Refining a minibinder against a Cytophagaceae nucleotidyltransferase domain-containing protein

Our target is a nucleotidyltransferase domain-containing protein from Cytophagaceae: MNKYGLDNDVLAEIAAIFEQYPPVSRVVLFGSRAMGTHRPGSDIDLAIEGDDLGLWDIVNLLDALEELDLLYSFDLLNRQNIAEPALIDHINRVGVPIYNRLPVTAS

Our starting design is a 71-residue minibinder: PPPPSPLNAVLDPNDPATRRKYRKAARRNGFPGDDAQIEELERELAAGPRSAASRRNIESYLALLRAERAQ

Co-folded model of the target and the binder:
Amino acid sequence: MNKYGLDNDVLAEIAAIFEQYPPVSRVVLFGSRAMGTHRPGSDIDLAIEGDDLGLWDIVNLLDALEELDLLYSFDLLNRQNIAEPALIDHINRVGVPIYNRLPVTAS
Amino acid sequence: PPPPSPLNAVLDPNDPATRRKYRKAARRNGFPGDDAQIEELERELAAGPRSAASRRNIESYLALLRAERAQ
């Protein structure tokens, strides 16, 4: 169990979902787990970045993450839709990248 | 035969827990009401859904939201 209350197997399972979803390029953990202030039952708060991500991308990914049956609740945000300056500052200060898609091909 | 991907699951829009989850996700992501959600999903259909499964699920959820708005 790491300092976010998530072991490496859990993080790997989460990353594998995003790897299967090419429109997502980056996933950042934020919130109480990223700050180390989480409690038992705290959400896994994730901000995603990618190509023209829309509401159904969020819904589809959220459903897939919950099907992992990890006994965690997820809160999944499209980074481009976050308008609250305090939340943006929070993610920038404490956000922990947990997935980055590598380029498949260089031009 | 390969197992179905979790990203292609058929979603049941009549399941109340599923609907609560999606409405919460929508509100958290800037779509606070049924009209905003309908408008966004219509844009996603016009832009081209990611997959046939996504198109089917989007159309099913849109039908539900449109029916609820008409009431």

The site centres on a target helix that offers hydrophobic Leu55, Trp56, Val59 and Leu62, followed by acidic Asp63, Glu66 and Glu67. Flanking it are the target's Gln20 and Tyr21, and a strand carrying Asp75. The binder meets this surface with three helices and their loops.

All structures and binding outcomes here are computed, not measured. At each step we alter the working design, the best so far. Substituted residues always belong to the binder, and the partners they touch belong to the target.

1. We begin with tryptophan in place of Phe31, tyrosine in place of Glu44 and arginine in place of Ser54. Phe31 rests on Leu55, Glu44 hydrogen-bonds to the backbone of Leu55 and Trp56, and Ser54 grazes Trp56 and Asn60. Against the starting design, predicted binding is far worse. Trp31 still meets Leu55 and the other two lie against Trp56, but the backbone bonds are gone, and packing probably cannot replace them.

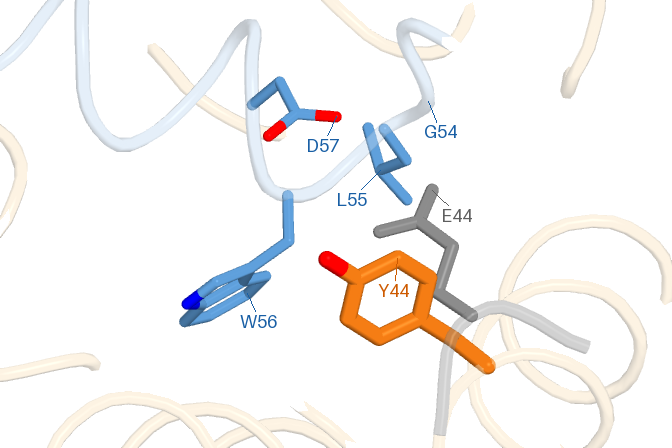
Tyrosine (orange) in place of Glu44 (gray), with the target's Gly54 through Asp57 in blue. The close-ups each come from a single predicted structure, whose polar contacts are dashed; the text counts only contacts that most of the models share.

2. Next come arginine in place of Lys24, methionine in place of Asn29 and valine in place of Arg50. Lys24 skims Asp43, Asn29 bonds to the backbone of Leu76 and Asn78, and Arg50 holds Asp57 and the backbone of Asp51 and Asp52. With these substitutions, affinity is expected to stay put, so we keep the original. Arg24 bonds to the Phe74 backbone, Met29 reaches Leu55, and Val50 meets Tyr21 and Pro23, perhaps offsetting the lost polar bonds.

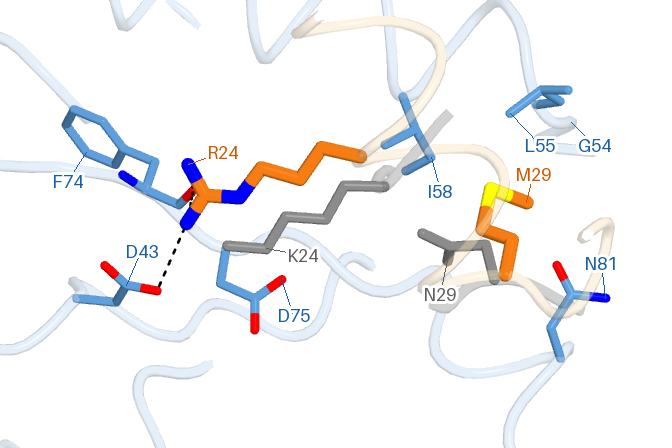
Methionine in place of Asn29 and arginine in place of Lys24, near the target's Leu55, Ile58 and Phe74.

3. We try arginine in place of Tyr22, leucine in place of Phe31 and arginine in place of Glu44. The old residues touch Val59, Leu55 and the backbone of Leu55 and Trp56, respectively. In this model, the binder appears far worse at binding. It cannot be placed reliably, so no contacts explain the result.

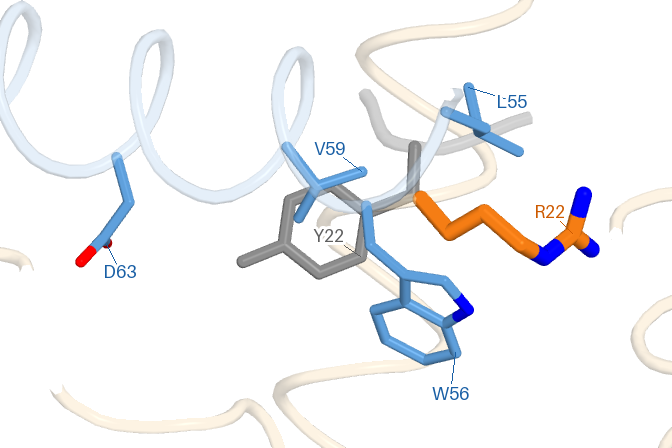
Arginine in place of Tyr22, with the target's Leu55, Trp56, Val59 and Asp63.

4. Now we put proline in place of Ser5, phenylalanine in place of Pro6 and arginine in place of Ala17. Ser5 brushes Gln20, Pro6 sits on Ala64, and Ala17 has no regular partner. For this binder, the trio is predicted to help binding, and it enters the working design. Phe6 spans Gln20, Tyr21 and Ala64, while Pro5 and Arg17 add no firm contact. The ring's broader packing may explain the gain, though it is not tested alone.

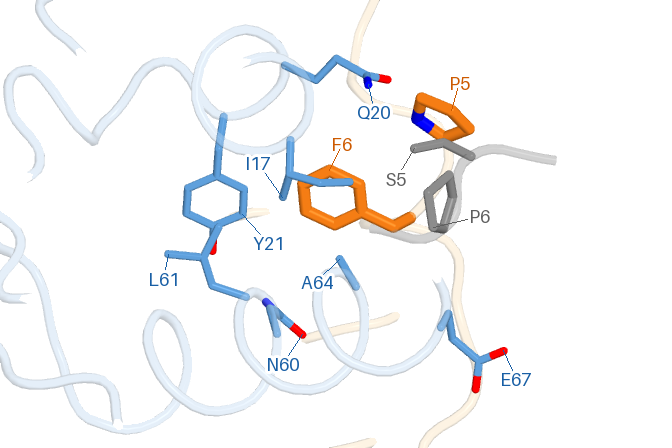
Phenylalanine in place of Pro6 and proline in place of Ser5, near the target's Gln20, Tyr21 and Ala64.

5. Consider leucine in place of Asn8, leucine in place of Lys21 and valine in place of Tyr22. Asn8 has no steady contact, Lys21 touches Glu66 and forms a salt bridge with Asp63, and Tyr22 now lies on Leu55 and Trp56. Against the working design, computed binding is better, and we keep all three. Leu21 meets Leu62 and Asp63, Val22 meets Trp56 and Val59, and Leu8 stays free. The binder's Arg17 now pairs with Asp63 and Glu66, so its first helix plausibly gains hydrophobic fit while still matching the acids.

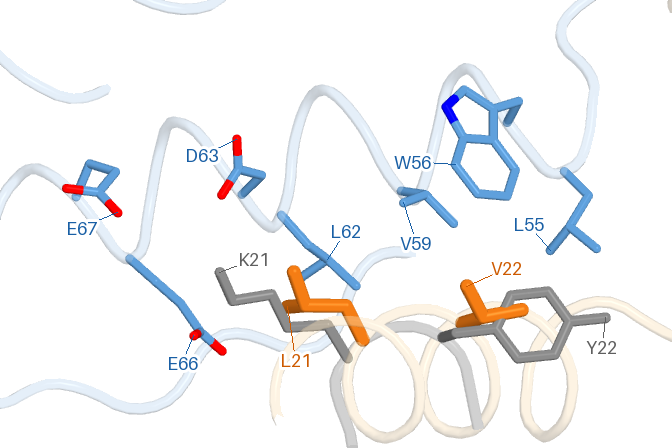
Leucine in place of Lys21 and valine in place of Tyr22, with the target's Trp56, Val59, Leu62 and Asp63.

6. This step puts leucine in place of Arg20, valine in place of Ala26 and leucine in place of Tyr61. Arg20 pairs with Glu66, Ala26 touches Leu55, and Tyr61, on the third helix, leans on Trp56. With these changes, predicted affinity falls sharply. Val26 and Leu61 keep those partners, but Leu20 has none. The lost salt bridge or altered packing could be responsible.

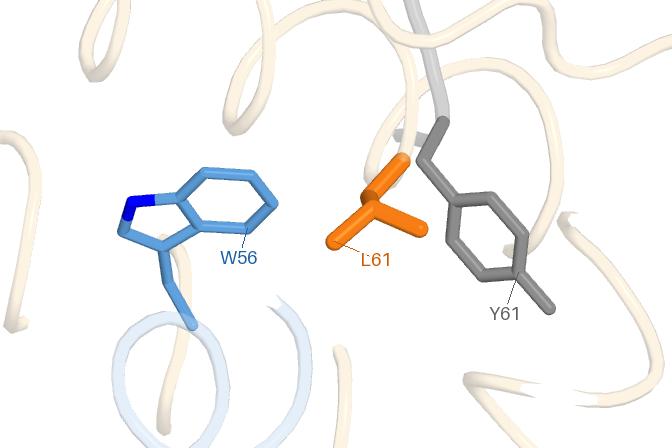
Leucine in place of Tyr61, beside the target's Trp56.

7. We take leucine in place of Phe31, the loop residue on Leu55, and glutamine in place of Glu44, which holds the neighbouring target backbone from the second helix. In this model, the binder appears no better or worse, and neither is kept. Leu31 still touches Leu55. Gln44 preserves the backbone bonds and adds a hydrogen bond to Asp57, without evident net benefit.

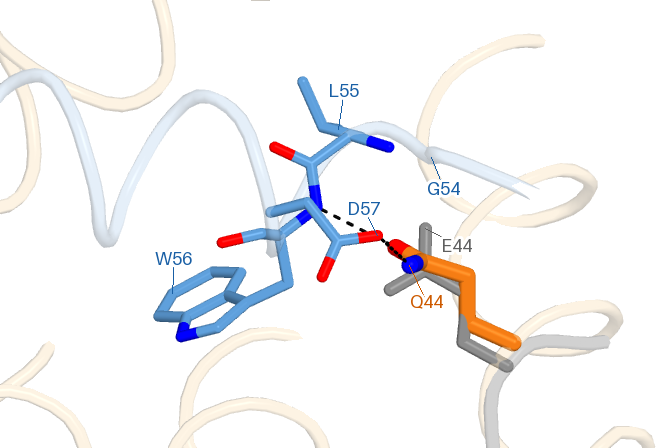
Glutamine in place of Glu44, with the target's Gly54 through Asp57.

8. Next is proline in place of Lys24, with leucine in place of Ser54. Lys24 now touches Leu62 and bonds to Ser73 and the Phe74 backbone, while Ser54 bonds to Asn60. For this binder, the pair is predicted to hinder binding severely. Pro24 loses contact, and Leu54 trades its hydrogen bond for packing against Trp56. Proline, lacking a backbone amide hydrogen, may also distort the first helix.

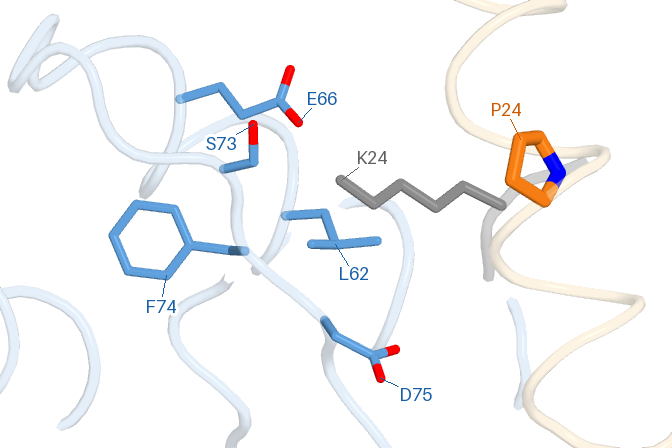
Proline in place of Lys24, near the target's Leu62, Ser73 and Phe74.

9. We put isoleucine in place of Leu11, valine in place of Glu40 and phenylalanine in place of Glu44. Leu11 touches Trp56, and both glutamates bond to the backbone around Leu55. Relative to the working design, modelled binding is far worse. No dependable bound structure emerges, so we can only suspect the loss of hydrogen-bonding side chains.

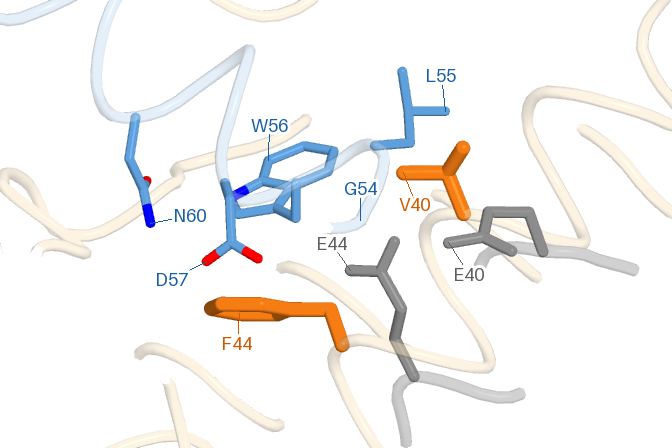
Phenylalanine in place of Glu44 and valine in place of Glu40, overlaid on the earlier pose beside the target's Leu55 and Trp56.

10. Here we pair glutamine in place of Glu44, the backbone partner of Leu55 and Trp56, with tyrosine in place of Leu64, which has no stable contact. With this pair, affinity is expected to increase, and both join the working design. Gln44 again keeps the backbone bonds, lies against Trp56 and bonds to Asp57, while Tyr64 finds no partner. A neutral amide may suit the acidic neighbourhood, but step 7 has the same glutamine without a gain, so we cannot credit it alone.

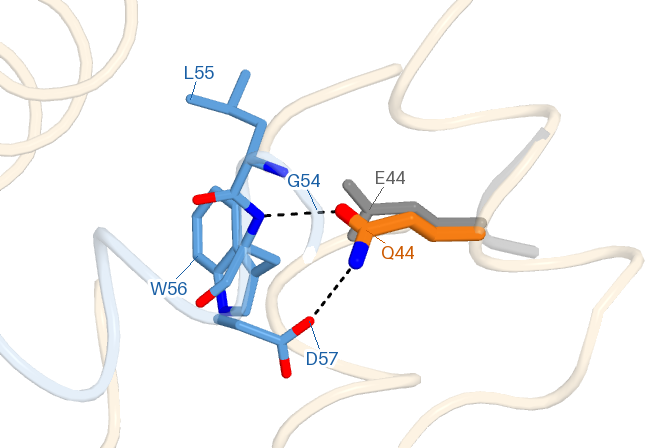
Glutamine in place of Glu44, beside the target's Leu55, Trp56 and Asp57.

11. Now take lysine in place of Arg28 and asparagine in place of Ser54. Arg28 pairs with Asp75 and rests on Leu77, and Ser54 bonds to Asn60. In this model, binding appears about the same, and the working design stands. Both newcomers reproduce those contacts, probably because each conserves the relevant chemistry.

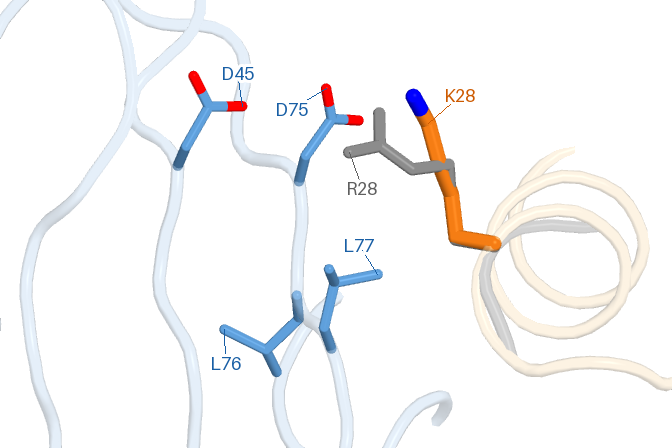
Lysine in place of Arg28, with the target's Asp75 and Leu77.

12. We try arginine in place of Glu40, which holds Leu55, and leucine in place of Arg50, which engages Pro23, Asp57 and the backbone of Asp51 and Asp52. For this binder, the changes greatly hinder predicted binding. Arg40 turns to pair with Asp52, and Leu50 has no lasting contact. Step 2 tolerates valine at position 50, so losing arginine is unlikely to be the whole explanation; releasing Leu55 may matter too.

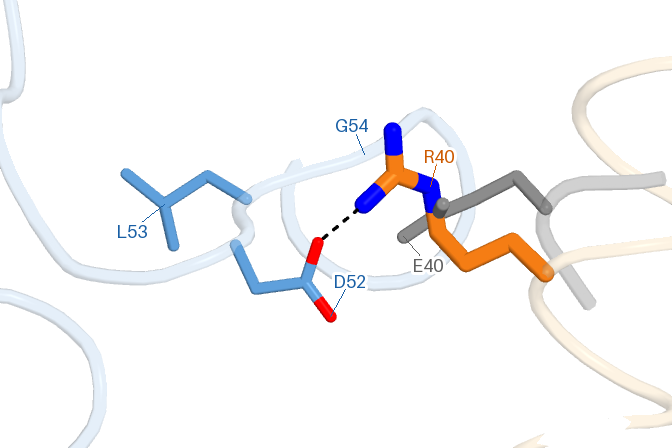
Arginine in place of Glu40 near the target's Asp52, with the old binder overlaid on the new pose.

13. Next come tyrosine in place of Phe6, phenylalanine in place of Leu21 and glutamine in place of Glu40. Phe6 covers Gln20, Tyr21 and Asn60, Leu21 touches Leu62 and Asp63, and Glu40 bonds to the Leu55 backbone. Against the working design, computed binding is far worse. Tyr6 shifts to Pro22 and Pro23, Phe21 exchanges Leu62 for Glu66, and Gln40 touches Leu55 without the bond. Any of these could contribute.

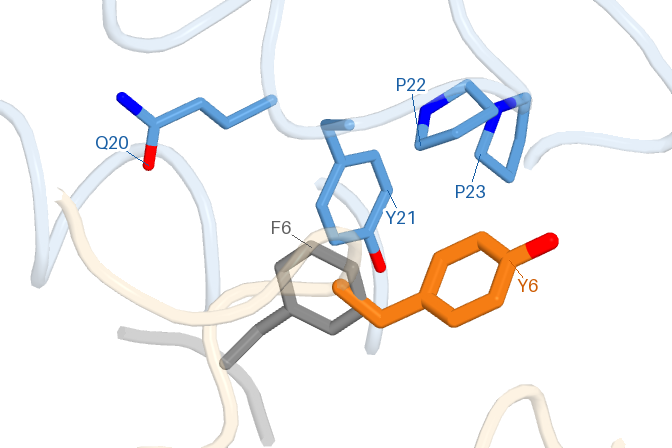
Tyrosine in place of Phe6 near the target's Gln20 through Pro23, with the old binder overlaid on the new pose.

14. Consider glutamate in place of Lys24, methionine in place of Arg28 and methionine in place of Leu41. Lys24 contacts Leu62 and Phe74, Arg28 pairs with Asp75, and Leu41 touches Leu55 and Trp56. Given these substitutions, predicted affinity holds level, and we keep none. Glu24 sits near the like-charged Glu66, Met28 lies on Asp75 and Leu77 without a salt bridge, and Met41 retains Trp56. These two positive charges therefore seem dispensable.

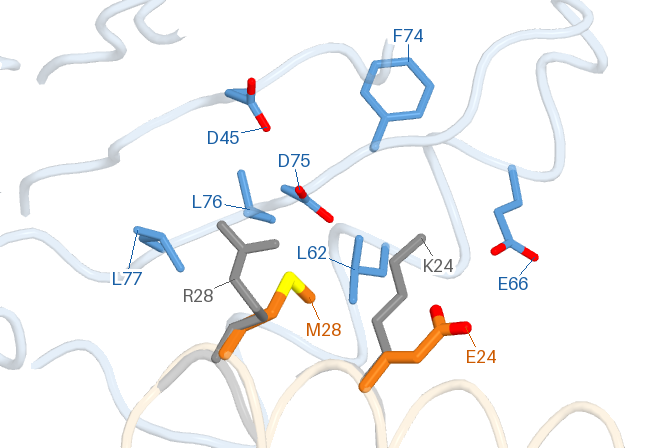
Methionine in place of Arg28 and glutamate in place of Lys24, near the target's Glu66, Asp75 and Leu77.

15. We put glutamate in place of Pro4, leucine in place of Phe31 and histidine in place of Ser54, whose respective partners are Gln20, Leu55 and Asn60. In this model, the binder appears far worse at binding. Glu4 and His54 lose their partners, and Leu31 only grazes Leu55. Because step 7 tolerates that leucine, the other substitutions or the combination are likelier causes.

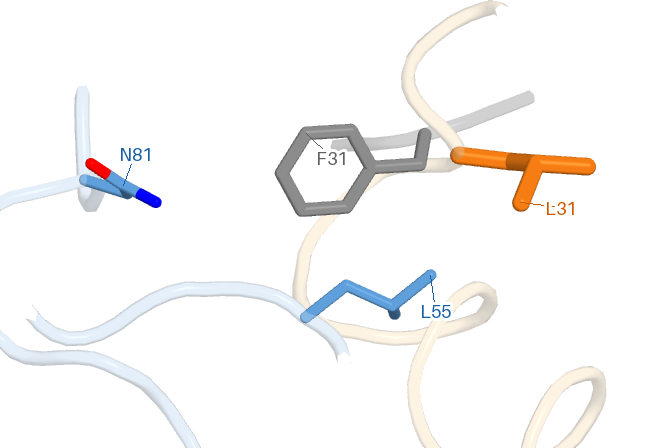
Leucine in place of Phe31, with the target's Leu55 and Asn81.

16. Now we have leucine in place of Ala9, which brushes Asp63, and alanine in place of Leu21, which covers Leu62 and Asp63. For this binder, the pair is predicted to hinder binding. Leu9 settles against Asp63, but Ala21 scarcely reaches Val59 and Leu62, and the binder's Arg17 loses Glu66. Alanine is probably too short for this position.

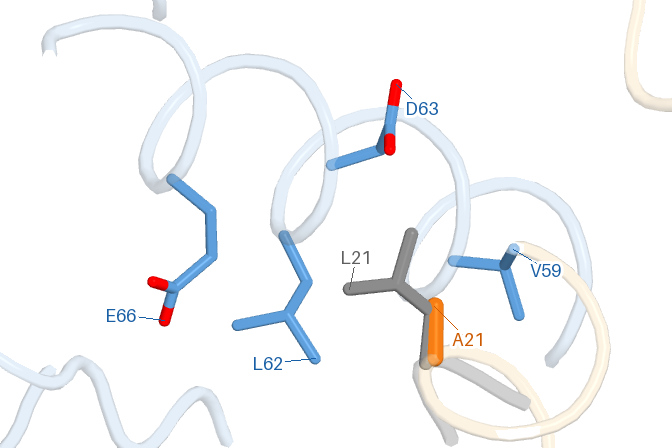
Alanine in place of Leu21, near the target's Val59, Leu62 and Asp63.

17. We try arginine in place of Pro4, phenylalanine in place of Leu21 and serine in place of Ala47. Pro4 touches Gln20, Leu21 meets Leu62 and Asp63, and Ala47 skims Asp52. Against the working design, predicted binding is worse. Phe21 adds Val59 and Ser47 bonds to Asp52, but Arg4 loses contact and the binder's Arg17 again releases Glu66. The losses seem to outweigh the gains.

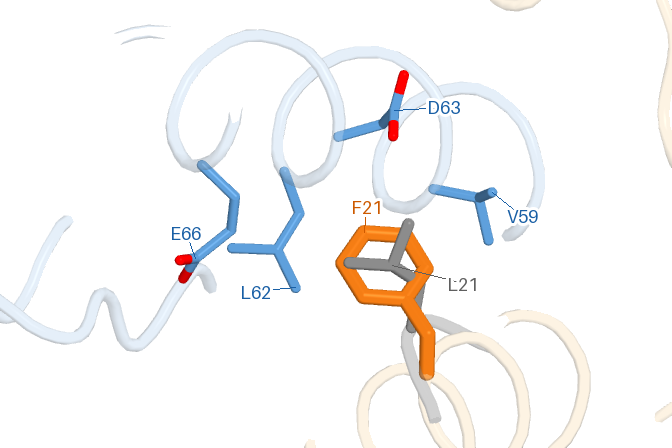
Phenylalanine in place of Leu21, with the target's Val59, Leu62, Asp63 and Glu66.

The best design carries the substitutions from steps 4, 5 and 10, and is predicted to bind far better than the start, with a confidently modelled interface: PPPPPFLLAVLDPNDPRTRRLVRKAARRNGFPGDDAQIEELERQLAAGPRSAASRRNIESYLAYLRAERAQ

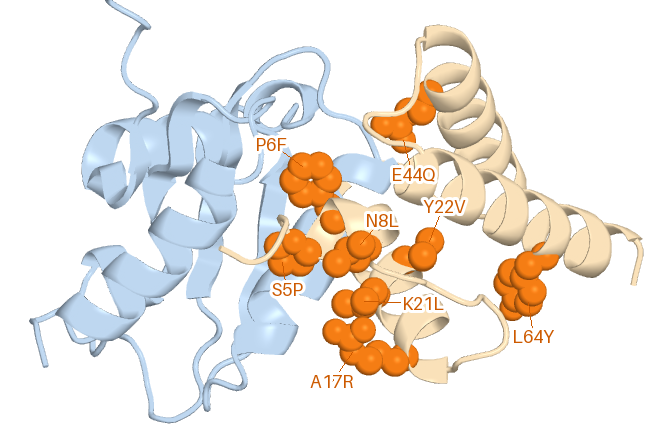
The final complex, with the target pale blue, the binder pale orange and side chains that differ from the start as orange spheres.

So what does this target want? Since substitutions come in groups, our answers are inferences. The predictions favor hydrophobic cover for the target's Leu55, Trp56 and Val59, supplied by binder residues including Leu11, Val22, Phe31, Leu41 and Tyr61. They also favor phenylalanine at binder position 6, against Gln20 and Tyr21, a medium-sized aliphatic residue at 21, against Leu62, and arginine at 17, facing the acidic patch.

Beside that packing, they favor hydrogen bonds to the target backbone at Leu55 and Trp56, from glutamate at binder position 40 and glutamine or glutamate at 44, and a small polar residue at 54 for the target's Asn60. Charge at binder positions 24 and 28 looks negotiable. The predictions disfavor designs with aromatic residues or arginine at 44, proline at 24 within the first helix, bulky residues at 54, charged residues at 4, and alanine or phenylalanine at 21.